# Swaps in a minibinder against a YceI-like protein

The binder covers a patch of strand, helix and loop where aromatic and aliphatic side chains lie beside a few polar and charged ones. This surface belongs to a lipid/polyisoprenoid-binding YceI-like domain-containing protein from Actinomycetota. All structures and binding effects here are computed, not measured, and may be mistaken.

Target sequence: MATDVTPERLAGTWNFAPVHSAATFSVKYLVAPFRGELTDVQAQLEGGRLTGAVKVASIAVKDENLAAHLQGPDFFDAEQHPEIAFSSDRIEIDGDRVTLTGELTIKGVSQPVTATGTISGPTEDFMGNVRLGLSLEATIDRTAYGVSWNAPLPKGGNALGNDVTLAVELEFHKA

Starting binder, 64 residues: QSSLYDEDKVFLYIKDGNYIIEYPDGEKLIISEELFLSLLKNYEPDFVFDENGELRMSVELLEQ

Backbone model:
Amino acid sequence: MATDVTPERLAGTWNFAPVHSAATFSVKYLVAPFRGELTDVQAQLEGGRLTGAVKVASIAVKDENLAAHLQGPDFFDAEQHPEIAFSSDRIEIDGDRVTLTGELTIKGVSQPVTATGTISGPTEDFMGNVRLGLSLEATIDRTAYGVSWNAPLPKGGNALGNDVTLAVELEFHKA
Amino acid sequence: QSSLYDEDKVFLYIKDGNYIIEYPDGEKLIISEELFLSLLKNYEPDFVFDENGELRMSVELLEQ
Repeated sequence: MATDVTPERLAGTWNFAPVHSAATFSVKYLVAPFRGELTDVQAQLEGGRLTGAVKVASIAVKDENLAAHLQGPDFFDAEQHPEIAFSSDRIEIDGDRVTLTGELTIKGVSQPVTATGTISGPTEDFMGNVRLGLSLEATIDRTAYGVSWNAPLPKGGNALGNDVTLAVELEFHKA
Repeated sequence: QSSLYDEDKVFLYIKDGNYIIEYPDGEKLIISEELFLSLLKNYEPDFVFDENGELRMSVELLEQ
């Protein structure tokens, strides 16, 4: 009814614009935020269904050894699991707000996820291209995916938080 | 470009049940949890991984 208007604004075939798209993650180490970027983002929006993947090898952090360890078996294990993947099962739009439910796969483990955020467009630019933007965020428990590395604290407990905020900015152009 | 030098960086990490600060000359001191957290909060660390798989935080102690 009024809550299911998603297919019309997202209807049809959309070409992904990777240059204007980005993915990031954030997790706490004690009181300090640890952030990184995944620079190789691919997505597909077809018939109101969103699928996407980011290449683990594209992790961009300042420290080269950290980048290598994030790709290793204690973290994402890029050799066996080169991509983090998402597939939507439902998209709800209410004004500019969007809620997606679907499956997120990390390290070969798939879990249901809810992402929320905003949609911009469709909007025609001065060149005649129809553009659509999605800005989405989800908080996940990394240990549910087997990404369990941590550093024990002297008095018990662990230094690295389990909740990871994943964020993605996606741009599409109408085919 | 920045005028900061490596001799102004310290490393913060947890090892063998201790909070450690390591200075550029290689000196290591055990510090309190309170000081460790204060340094992480006030100096916005960069995260690094050493070749032994230990997470460290690099912090500039000099103010600009």

Each mutant is made from, and compared with, the best design so far, called the parent sequence.

## N18H and V48F

Swapping in N18H and V48F improves predicted binding. Binder position 18, in strand 2, only grazes target P154 either way, while position 48, in strand 4, keeps resting against target D63. The larger ring may cover that spot more fully, but the paired swaps cannot be credited separately. Both enter the parent sequence.

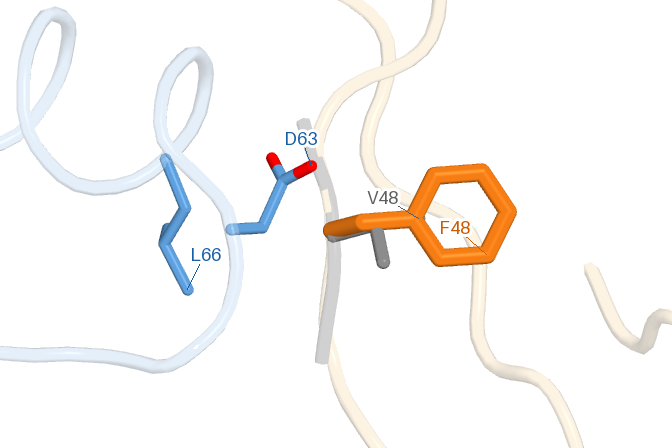
V48F beside target D63 and L66, with the old side chain gray, the new one orange and target residues blue. Dashes in these pictures mark polar contacts in a single prediction; the discussion ignores those that don't recur across predictions.

## L40D and F49L

With L40D and F49L, the mutant is far less likely to bind, by the model, and is dropped. Binder L40, in helix 2, lies against target Y29 and L30. Binder F49, in strand 4, makes backbone hydrogen bonds to target D63 and N65 and nestles among N65, L66, H69 and W149. The mutant cannot be placed reliably. A charge on a hydrophobic patch, the missing ring, or both could be responsible.

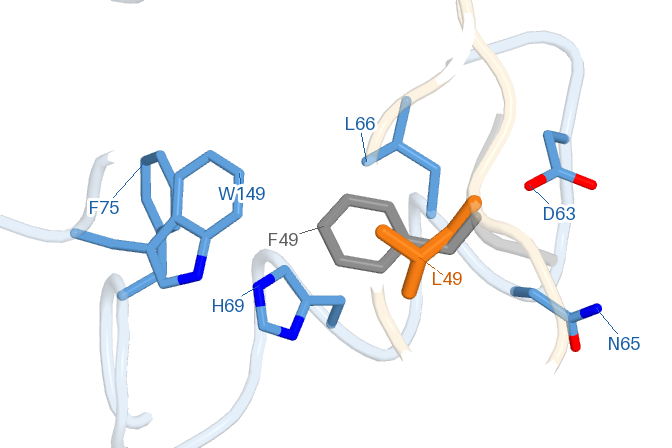
F49L among target D63, N65, L66, H69, F75 and W149.

## H18V

H18V leaves predicted binding essentially unchanged. Valine, like histidine, only brushes target P154 from strand 2, so there seems to be little contact to gain or lose. The parent sequence keeps H18.

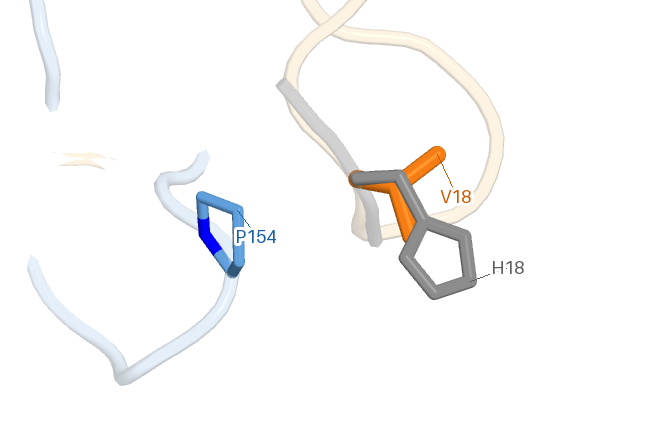
H18V near target P154.

## L40W and F47L

Together, L40W and F47L are predicted to destabilize the complex greatly. Binder L40 meets target Y29 and L30, and binder F47, in strand 4, meets target Y29 and F34. No dependable arrangement emerges after the swaps. Tryptophan may crowd the shared patch, or leucine may fail to replace the aromatic packing. Neither is kept.

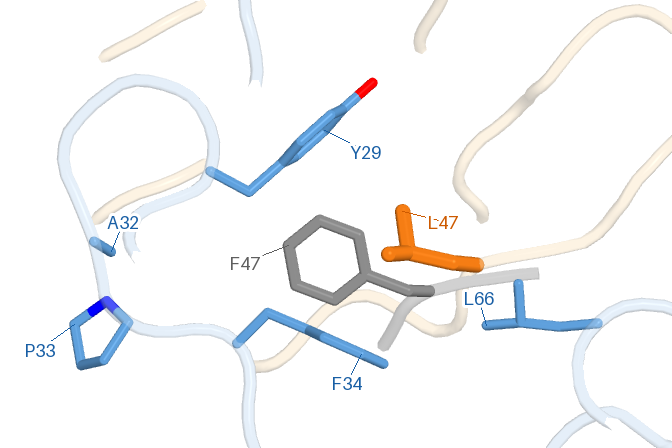
F47L with target Y29, A32, P33, F34 and L66.

## I14R and Y19A

The I14R and Y19A mutant is a much poorer predicted binder and is set aside. The original residues, in strands 1 and 2, both press on target P154, whereas the mutant's placement is uncertain. Proline's nonpolar ring suits aliphatic and aromatic partners, which a charged arginine and a small alanine plausibly fail to supply.

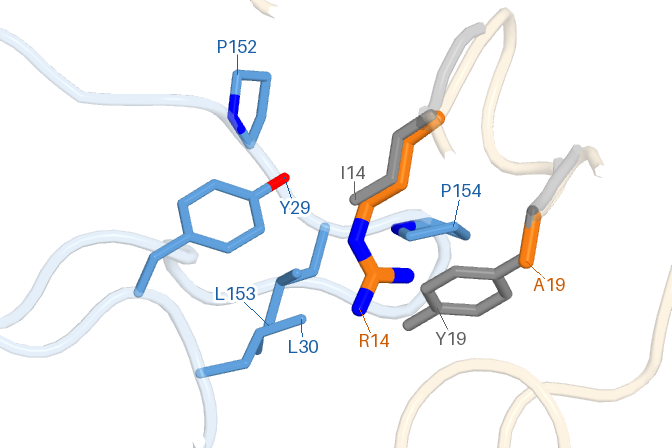
I14R and Y19A laid onto the parent's pose, with target Y29, L30, P152, L153 and P154.

## L37F

L37F reduces predicted binding. From helix 2, leucine reaches both target L30 and V31, but phenylalanine retains only L30. A branched side chain appears to fit these two aliphatic residues better than a flat ring, so L37 stays.

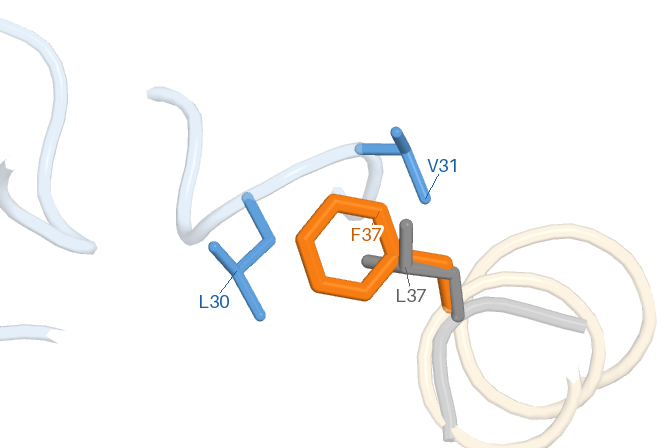
L37F beside target L30 and V31.

## H18A

Predicted binding holds about level with H18A. Alanine skims target P154 much as histidine does. Taken with the valine result, this suggests that the side chain here contributes little. The swap is not adopted.

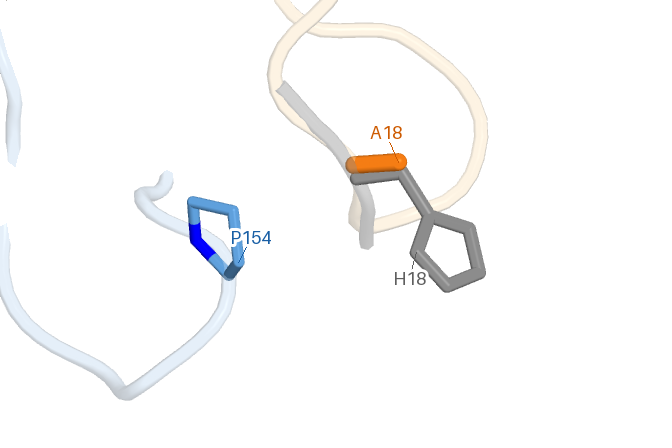
H18A near target P154.

## L55F

L55F is predicted to stabilize the complex and is carried forward. This strand 5 position sits against target Y29 and W149 before and after, and phenylalanine probably fills the space by those aromatic rings better. The gain comes even though binder F49 loses its backbone hydrogen bond to target D63.

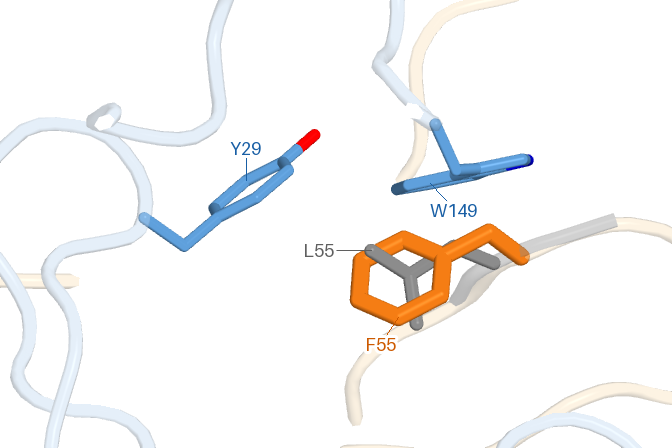
L55F with target Y29 and W149.

## E51K

By the model, the E51K mutant is about as likely to bind as the parent sequence. Either side chain on this binder loop has only glancing contact with target N65, which may be why reversing the charge matters so little. E51 remains.

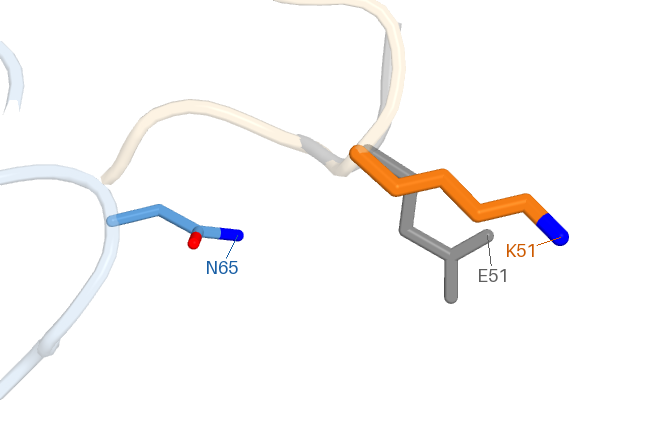
E51K near target N65.

## E7P

E7P makes no appreciable difference to predicted binding and is not retained. Neither residue keeps up a contact with the target from helix 1. Proline often disturbs helices, but it seems tolerated at this spot.

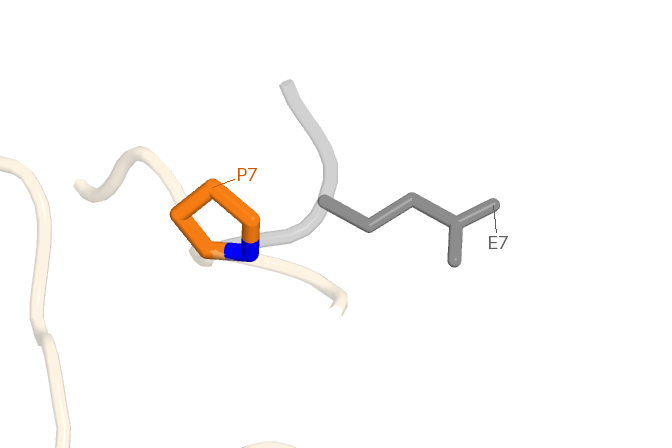
E7P with the old binder laid onto the new pose and no target residue close enough to draw.

## E33L and E51T

Combining E33L and E51T sharply reduces predicted binding. Binder E33, in helix 2, scarcely reaches target K155, and binder E51 just grazes target N65, yet the mutant has no reliable docked position. Such light contacts do not explain so large a loss. Both glutamates stay.

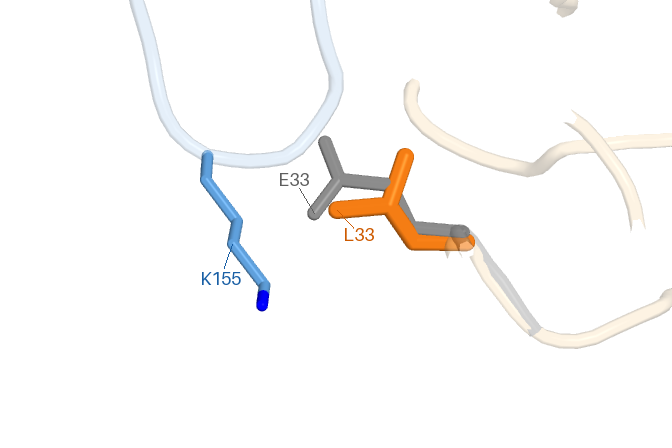
E33L laid onto the parent's pose, near target K155.

## F36I

F36I gives a better predicted binder and joins the parent sequence. Phenylalanine in helix 2 leans on target L30, while isoleucine hardly reaches it. Elsewhere, binder K41 gains packing against target V31, and binder L40 loses its contact with target Y29. The smaller residue may let the helix settle differently, although the contacts alone do not show why that helps.

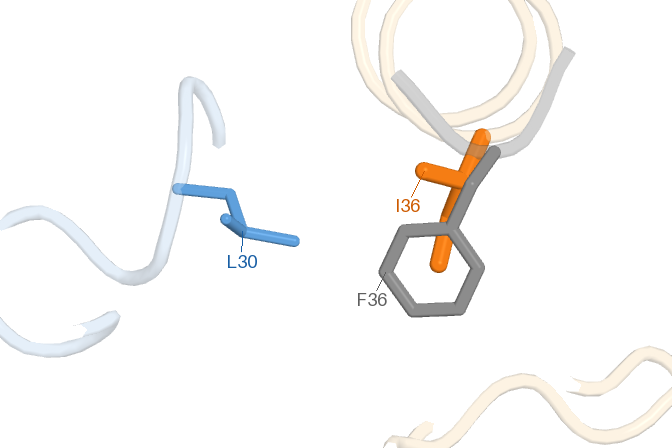
F36I beside target L30.

## Y19F and F47A

The mutant carrying Y19F and F47A is far inferior by the score and is discarded. Binder Y19 covers target L153 and P154, and binder F47 lies against target Y29, P33 and F34. The new contacts cannot be assigned with confidence. Removing a whole ring at 47 seems more disruptive than removing a hydroxyl at 19, but neither swap is tested alone.

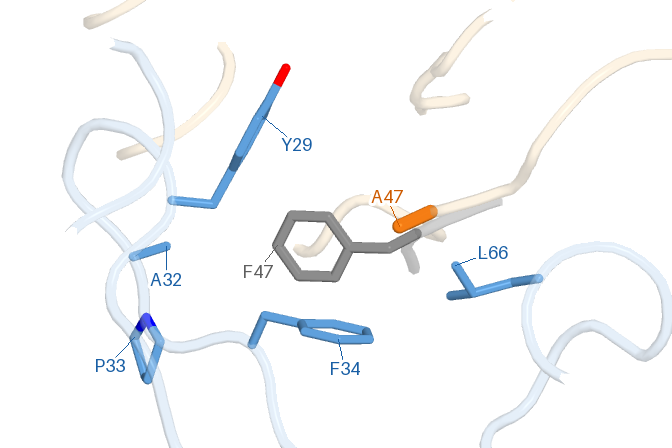
F47A with target Y29, A32, P33, F34 and L66.

## D50H and M57V

D50H with M57V makes binding much less likely, by the model. Binder D50, in strand 4, brushes target N65, and binder M57, in strand 5, rests on target Y29. The mutant finds no convincing placement. Valine may be too short to reach the tyrosine, or losing aspartate may unsettle the adjoining binder loop. The parent sequence stands.

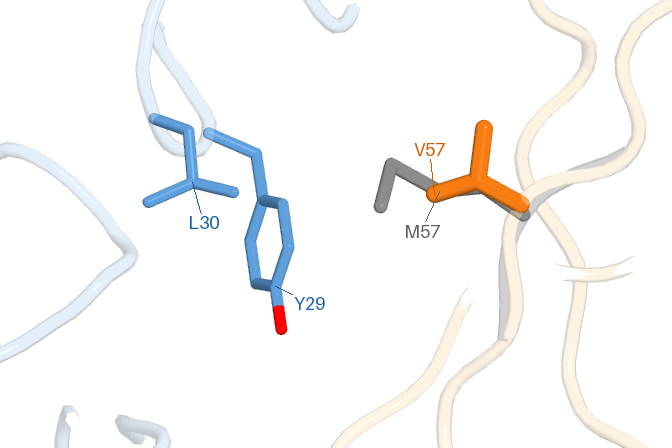
M57V laid onto the parent's pose, with target Y29 and L30.

## R56K and E60N

Predicted binding improves with R56K and E60N, and both are kept. These strand 5 positions have no lasting contact with the target before or after, so direct contacts do not account for the gain.

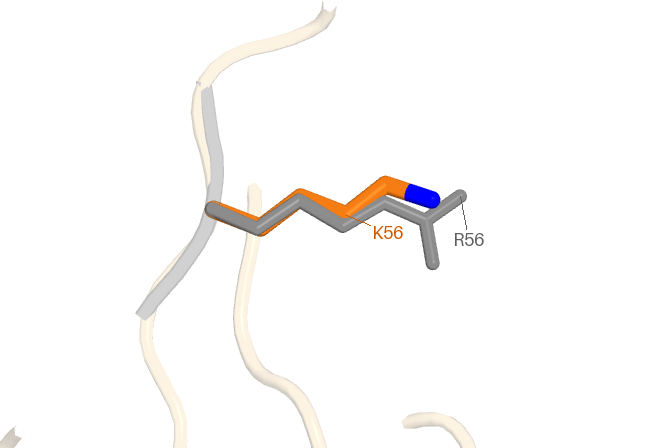
R56K, with no target residue near enough to draw.

## Y19W and D46L

Y19W and D46L yield a far poorer predicted binder, and neither is carried forward. Tryptophan keeps tyrosine's contacts with target L153 and P154 and adds Y29 and L30, while binder I14 gains target L153. However, leucine at 46, in strand 4, gives up the salt bridge to target K62, and binder F47 loses target P33. The missing charge pair, displacement by the bulky tryptophan, or both may outweigh the added packing.

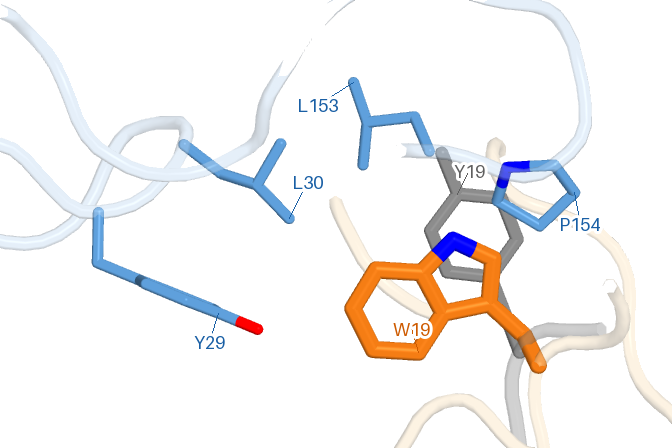
Y19W among target Y29, L30, L153 and P154.

## The resulting design

The best design carries N18H, F36I, V48F, L55F, R56K and E60N. It is a far better predicted binder than the starting design, and its interface is modelled with confidence.

Final sequence: QSSLYDEDKVFLYIKDGHYIIEYPDGEKLIISEELILSLLKNYEPDFFFDENGEFKMSVNLLEQ

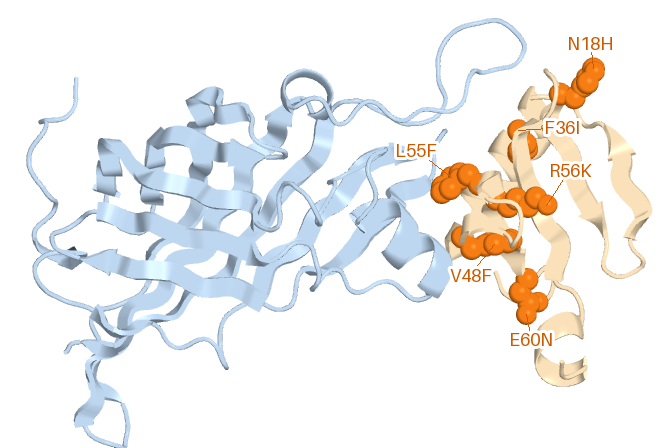
The whole final complex, with the target pale blue, the binder pale orange and side chains that differ from the start as orange spheres.

## What the target wants from a binder

The predictions favor an aromatic center on binder strands 4 and 5. Binder F47 meets target Y29, P33 and F34, and binder F48 meets target D63. Binder F49 sits among target L66, H69, F75 and W149, with a backbone hydrogen bond to N65. The clearest case for a ring is binder F55, against target Y29 and W149, because that swap is tested alone.

On helix 2, facing target L30 and V31, the predictions favor branched aliphatic residues over phenylalanine at binder positions 36 and 37, with L40 and K41 completing the contact. The best design also keeps binder I14 and Y19 on target P154, binder M57 on target Y29, and the acidic binder D46 opposite target K62. Binder positions 7, 18 and 51 tolerate the single swaps tried.

The predictions argue against shrinking binder residues 19, 47, 49 or 57, placing charge at 14 or 40, placing tryptophan at 19 or 40, and removing the acid at 46. They also disfavor D50H and the pairing of E33L with E51T. Each of these warnings comes from a double mutant, so the share of any one swap remains uncertain.